# Reshaping a nanobody against a RelE/ParE family toxin

Our target was a type II toxin-antitoxin system RelE/ParE family toxin from Bradyrhizobium.

Target sequence: MRPVKLRFAPRARNDIDDIHEYIAERNKRAATAVVRQIRLTCELLARYPRLGRETDMPEVKVFPTSRYPYLIYHRITEQEIIIIHVRDGRRDTPKAGELGT

Starting nanobody, numbered sequentially along the chain: DVQLVESGGGLVQPGGSLRLSCAASGFNFNLYIMGWFRQAPGKEREFIGAISFDGSETYYAISERGRFTISRDNSKNTLYLQMNSLRPEDTAVYYCAAIFVLRTTVTDPEDYEYWGQGTLVTVSS

Computed backbone of the complex, before any changes:
């Protein structure tokens, strides 16, 4: 089965950068491991685009990382998956205005 | 602003070696896959190889296996290409390029979002 094209919205890029920077100040190896887990989760979603739970926002699904408490918010079409937000799952649910394309 | 600056090109005899460097600034280097491409006169840009954001995985064009080694030093924001056993057909402008997080393929230049200016490598008797 052919994976759909994986794309990152600007908010998701900033989220991943912020996550990496925050953790790396304390532990560079842990920061690398978290980014690797986010990457692997996004690759899984590109391969199996039906994964994830529906959210209150139409066409937006959420899927958790396996070793870390991060949530991957995404949209899927026939041609691509767009990662729109990545956040710590123990924080407040993002508002609709915080999610982008 | 984002910059990728290649260096280390020059004239070398067949059988020789060169080490190219690519200095990165203006973005979080730790979050990018880095690739090397080259373009010979009159030819299309050709994939040489790529290295994952943490350096744990490398990907090489089949034609370049065994002669070229890609590495990176994330503490210095620098990508490297070690080229050995150089041949006249390796003469080209060599480019480094960056793409955010792993895609399913790393070989398509259209997927790379940042590019360096290139450094000329000439392999000649």
């Amino acid at each position: 089965m052919r994976p759909v094209k994986l794309r990152f919205a600007p908010r998701a890029r900033n989220d991943i950068d912020d996550i990496h920077e925050y953790i790396a100040e304390r532990n560079k190896r842990a920061a690398t491991a978290v980014v690797r887990q986010i990457r692997l989760t996004c690759e899984l979603l590109a391969r199996y685009p039906r994964l994830g739970r529906e959210t209150d926002m139409p066409e937006v699904k959420v899927f958790p990382t396996s070793r870390y408490p991060y949530l991957i918010y995404h949209r899927i079409t026939e041609q691509e998956i767009i990662i729109i937000h990545v956040r710590d799952g123990r924080r407040d649910t993002p508002k609709a205005g915080e999610l982008g394309t | 602003d984002v910059q990728l600056v290649e260096s280390g090109g020059g004239l070398v005899q067949p059988g020789g070696s060169l080490r190219l460097s690519c200095a990165a600034s203006g973005f979080n280097f730790n979050l990018y896959i880095m690739g090397w491409f080259r373009q010979a006169p009159g030819k299309e840009r050709e994939f040489i190889g790529a290295i994952s954001f943490d350096g744990s995985e490398t990907y090489y064009a089949i034609s370049e296996r065994g002669r070229f080694t890609i590495s990176r030093d994330n503490s210095k924001n620098t990508l490297y290409l070690q080229m050995n056993s150089l041949r006249p057909e390796d003469t080209a402008v060599y480019y480094c390029a960056a793409i955010f997080v792993l895609r399913t393929t790393v070989t398509d230049p259209e997927d790379y979002e940042y590019w360096g200016q290139g450094t000329l490598v000439t392999v000649s008797s």

Every structure and outcome here was predicted, and none came from a binding measurement.

## The binding loops and the target's helices

The first candidate carried Y32→R in CDR1, and it was predicted to be strongly deleterious. The tyrosine had hydrogen-bonded to target R13, whereas with arginine no reliable complex emerged. Two positive charges may have repelled each other, but losing the tyrosine could have been enough.

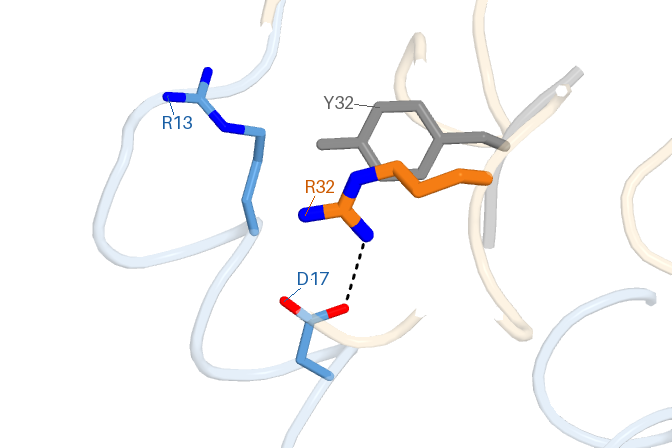
Y32→R, with the old side chain in gray, the new one in orange, and target R13 and D17 in blue. These views use one predicted model apiece and draw its polar contacts as dashes; a bond that most other predictions lack is treated as absent in the text.

In CDR3, L102→Q scored below the starting design. Leucine had rested against target R39, while glutamine only grazed target L6. Arginine has a hydrocarbon stem beneath its charge, which probably suited leucine better than a polar amide.

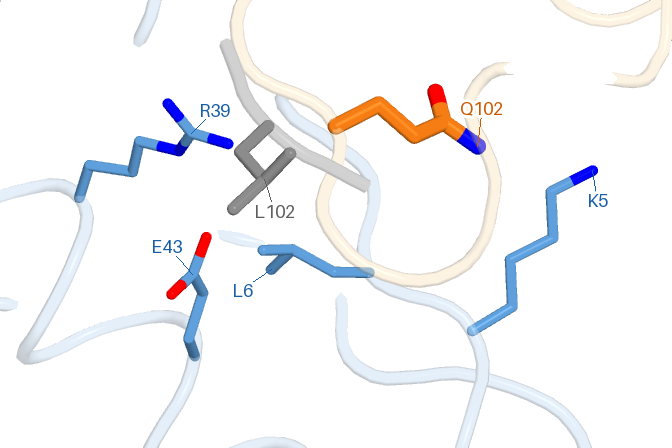
L102→Q with target K5, L6, R39 and E43.

Back in CDR1, L31→T brought a large predicted loss. Leucine had nestled among target I16, D17, H20 and V35, and the threonine candidate could not be placed with confidence. A shorter, more polar side chain presumably left that partly greasy patch unfilled.

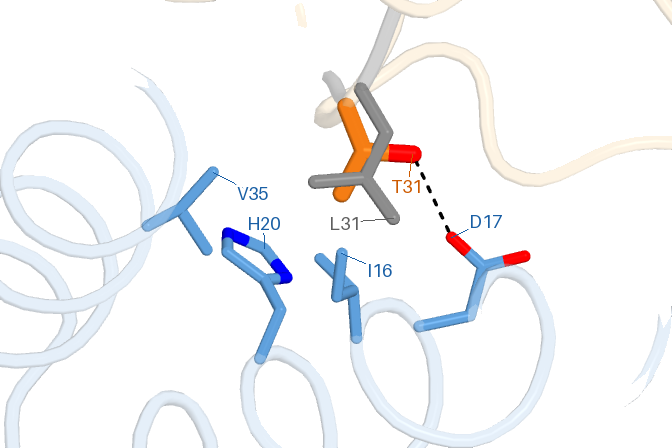
L31→T with target I16, D17, H20 and V35.

The next candidate combined F53→I in CDR2 with F100→Y and T104→H in CDR3, and it was far inferior by the score. Binder F53 had covered target V35, R36 and R39, binder F100 had met target F8, R13 and I16, and binder T104 had lacked a steady partner. No convincing arrangement survived, and the blame could not be assigned to any one substitution.

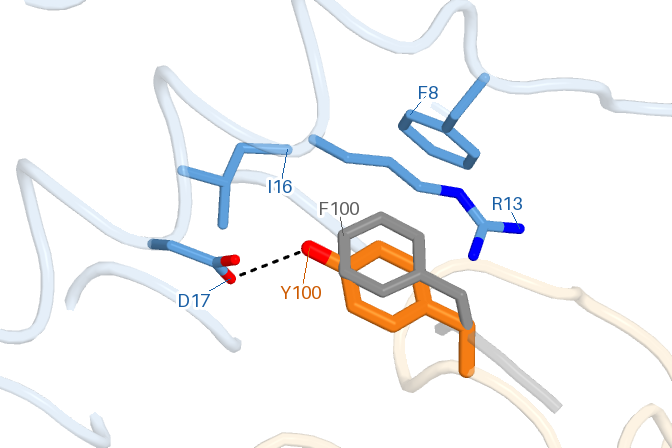
F100→Y with target F8, R13, I16 and D17.

With D54→G in CDR2, the modelled interaction got much weaker. Aspartate had touched target T32 and formed a salt bridge with target R36. Glycine could supply neither side-chain contact and may also have loosened the loop, and the binder's placement became uncertain.

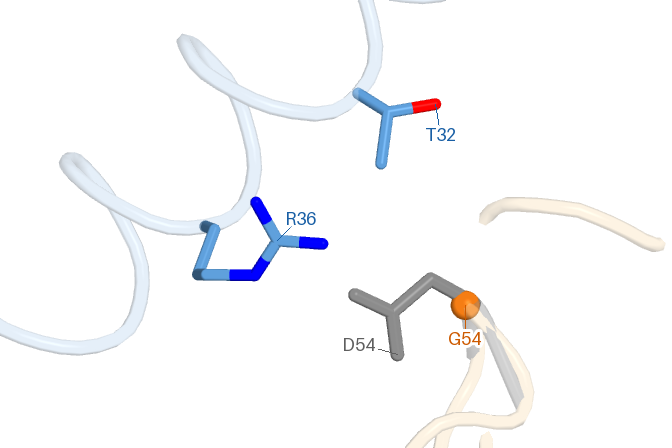
D54→G laid onto the earlier design's pose, with target T32 and R36.

Y32→E, in CDR1, scored far below the starting design. The tyrosine's hydrogen bond to target R13 was gone, and no dependable complex formed, although glutamate could in principle pair with arginine. Since both charges fared badly, the uncharged aromatic side chain itself probably mattered.

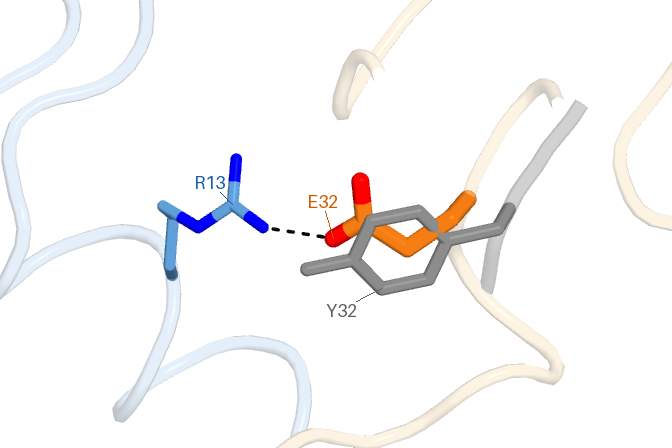
Y32→E with target R13.

## Around target F8 and R39

Then came F53→W in CDR2, together with V101→L and R103→G in CDR3. This candidate gave a large predicted gain and became the best design so far, carrying all three substitutions forward.

Tryptophan kept the phenylalanine's contacts with target V35, R36 and R39 and also reached T32. Where valine had merely brushed target R39, leucine lay against target F8, I16 and R39, with a backbone hydrogen bond to R39. Glycine gave up the arginine's hydrogen bond to the backbone of target L6. This comparison alone could not tell us which change helped.

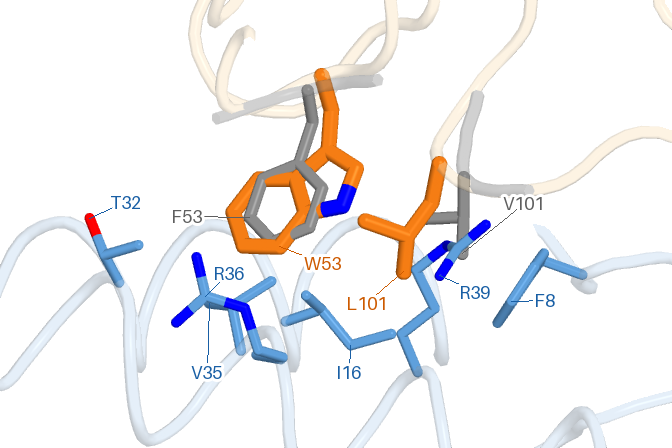
F53→W and V101→L with target F8, I16, T32, V35, R36 and R39.

The single reversal L101→V was predicted to be highly deleterious against that new best. Valine only skimmed target L6 and R13, giving up the leucine's hold on F8, I16 and R39. Here we had position 101 in isolation, and leucine's extra reach appeared to matter greatly.

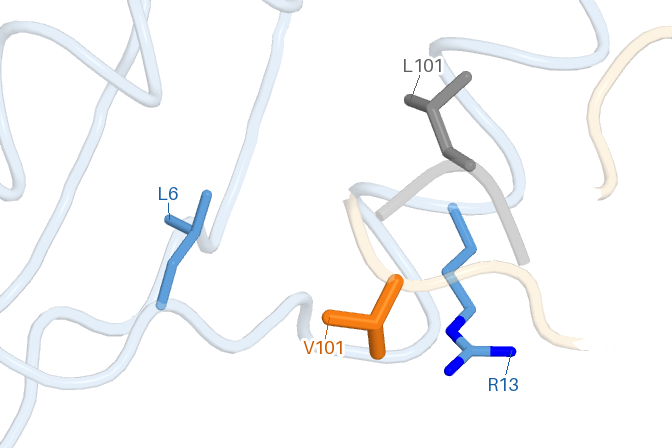
L101→V with target L6 and R13, the old binder laid onto the new pose.

## The surface between target H20 and V35

N30→H in CDR1 was inferior by the score to the best design so far. Both asparagine and histidine leaned on target H20, so the contacts offered no explanation.

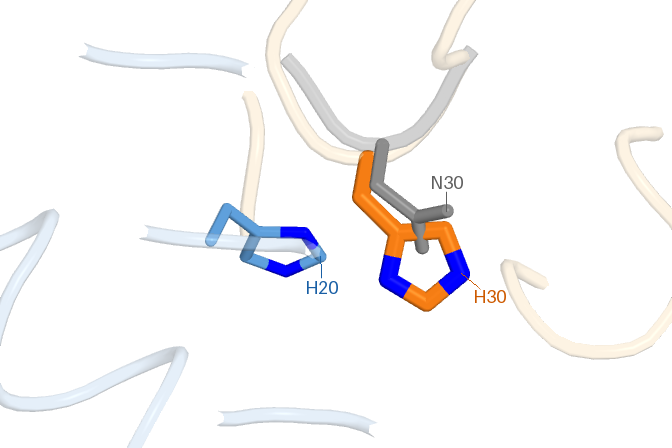
N30→H with target H20.

Another candidate joined L31→R in CDR1, W53→Y in CDR2 and E113→W in CDR3, for a large predicted loss. It had no well-defined position on the target. A charge had replaced the leucine beside target I16 and V35, the ring over target R36 and R39 had shrunk, and the glutamate paired with target R13 was gone. Any of these could have been responsible.

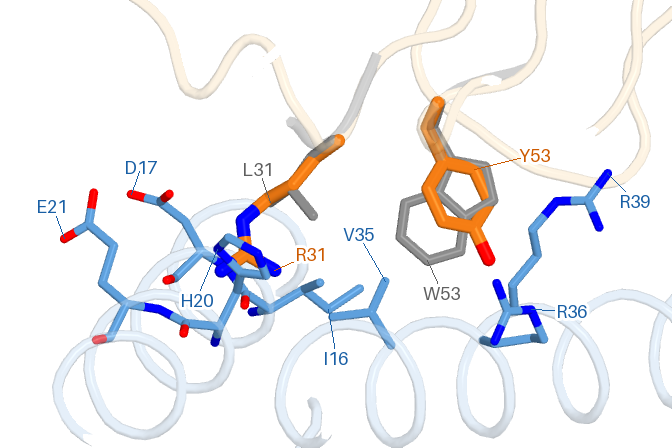
L31→R and W53→Y laid onto the earlier design's pose, with target I16, D17, H20, E21, V35, R36 and R39.

What about L31→I alone? The modelled interaction became much weaker. Isoleucine met target I16, D17, H20 and V35 just as leucine had, although binder L101 lost its backbone hydrogen bond to target R39. Branching nearer the backbone may have altered the fit, but the local contacts did not explain so large an effect.

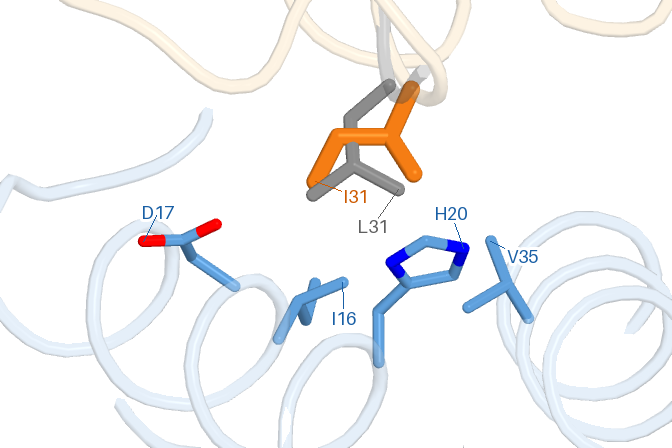
L31→I with target I16, D17, H20 and V35.

The reversal W53→F in CDR2 was predicted to be beneficial, and this candidate, retaining L101 and G103, became the best design so far. Phenylalanine still covered target V35, R36 and R39, while binder D54 took over the contact with target T32. Perhaps the smaller ring left its neighbour more room.

This also suggested that tryptophan had not driven the earlier gain. And because the backbone hydrogen bond from binder L101 to target R39 disappeared here too, that bond seemed dispensable.

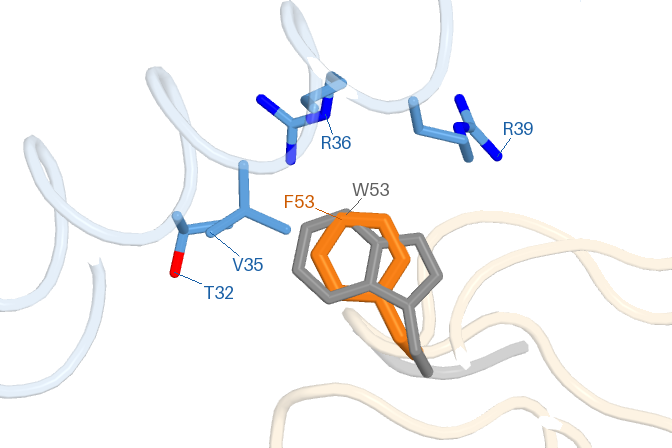
W53→F with target T32, V35, R36 and R39.

## The target's strand and the neighbouring helices

L102→H in CDR3 was predicted to be neutral, so leucine stayed. By now it lay against target L6, F8, R39 and E43. Histidine kept the L6 and E43 contacts and added a hydrogen bond to E43, which may have offset the lost packing.

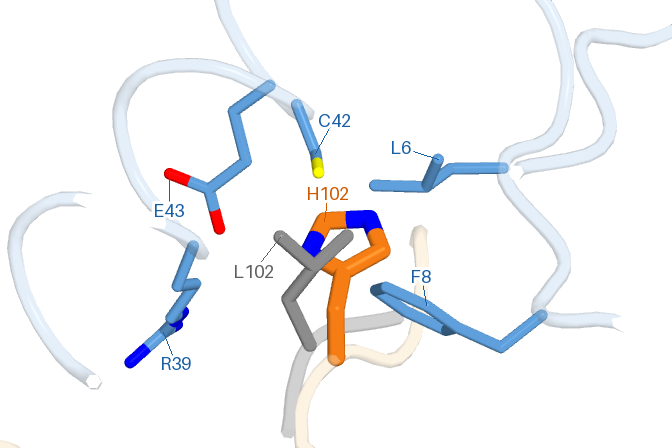
L102→H with target L6, F8, R39, C42 and E43.

A candidate with N30→E and Y32→F in CDR1, plus D111→R in CDR3, scored far below the best design so far. The whole binder shifted. Position 30 let go of target H20, position 32 moved from a faint contact with target R13 onto R39, and position 111 traded its salt bridge with target K5 for contact with H20.

Elsewhere, binder N28, F53 and L102 parted from target H20, R39 and F8, respectively. Reversing the charge opposite a lysine was a plausible cause, though it was never tested alone.

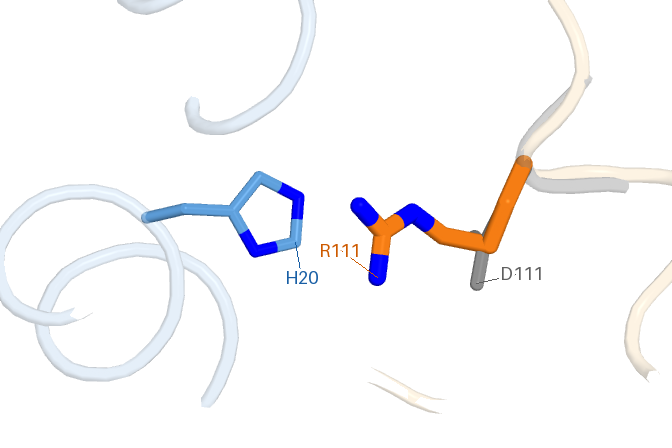
D111→R with target H20, the old binder laid onto the new pose.

Combining L31→M, F53→T and L102→I, one in each CDR, produced a large predicted loss. Methionine kept target I16, H20 and V35 but lost D17. Threonine scarcely reached target R39, whereas isoleucine preserved the contacts at position 102.

Binder N30 also left target H20, and binder D54 lost both target T32 and its salt bridge to R36. A new salt bridge between binder D108 and target K5 did not compensate. The pattern pointed toward CDR1 and CDR2 without isolating a substitution.

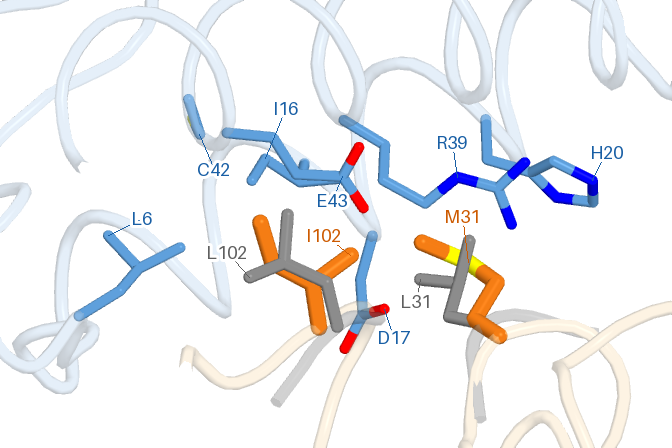
L102→I and L31→M with target L6, I16, D17, H20, R39, C42 and E43.

## CDR2 along the helix bearing target R39

E57→D left the modelled interaction about as strong as before and was not carried forward. The shorter acid retained the salt bridge to target R39, although binder D54 slipped away from target T32. Either side-chain length apparently served for this charge pair.

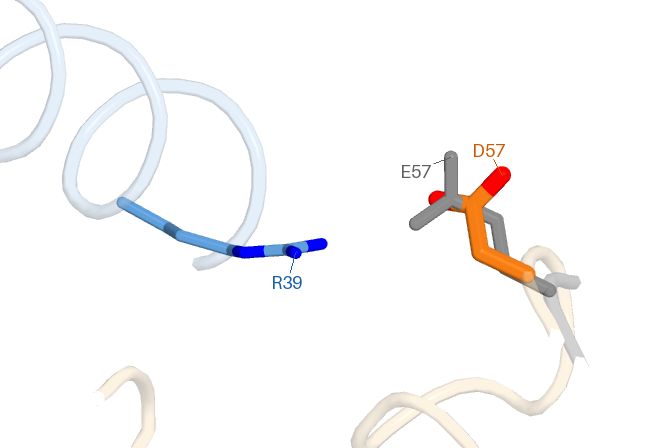
E57→D with target R39.

F53→I, on its own this time, scored below the best design so far. The ring had spanned target V35, R36 and R39, but isoleucine made only glancing contact with V35. Hydrophobicity alone seemed insufficient where a broad, flat side chain could lie across the arginines.

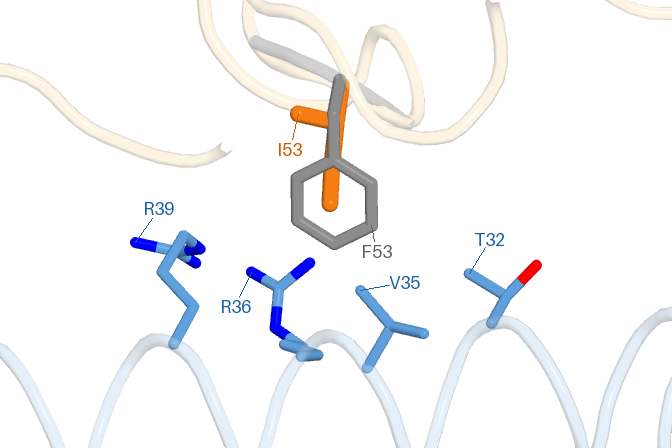
F53→I with target T32, V35, R36 and R39.

## The interface as a whole

The best design overall was the candidate produced by W53→F. It differed from the start only by V101→L and R103→G, scored far above it, and had a confidently predicted interface.

Final sequence: DVQLVESGGGLVQPGGSLRLSCAASGFNFNLYIMGWFRQAPGKEREFIGAISFDGSETYYAISERGRFTISRDNSKNTLYLQMNSLRPEDTAVYYCAAIFLLGTTVTDPEDYEYWGQGTLVTVSS

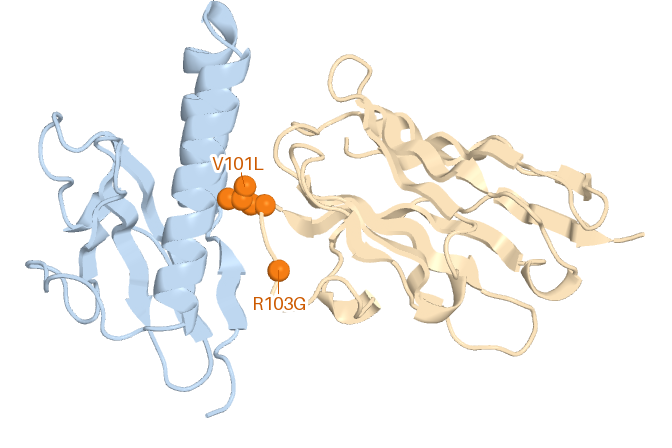
The final complex, with the target in pale blue, the binder in pale orange, and side chains that differ from the start as orange spheres.

So what did this target want from a binder? The predictions favored a closely fitted hydrophobic centre: leucine at 31 against target I16, H20 and V35, phenylalanine at 53 across target V35, R36 and R39, and leucine at 101 reaching target F8 and R39. Binder F100 and L102 extended that surface, with histidine tolerated at 102. Neither F100 nor G103 was tested by itself.

Around that centre, the favored design set acids against the target's positive charges: binder D54 with R36, E57 or D57 with R39, D111 with K5, and E113 with R13. The last two were changed only in combinations. Binder N28 hydrogen-bonded to target D17 and H20, and asparagine was preferred to histidine at 30.

The predictions argued against threonine or isoleucine at 31, either charge at 32, a non-aromatic side chain at 53, glycine at 54, valine at 101 and glutamine at 102. Even among similar hydrophobic residues, they favored a particular length and shape.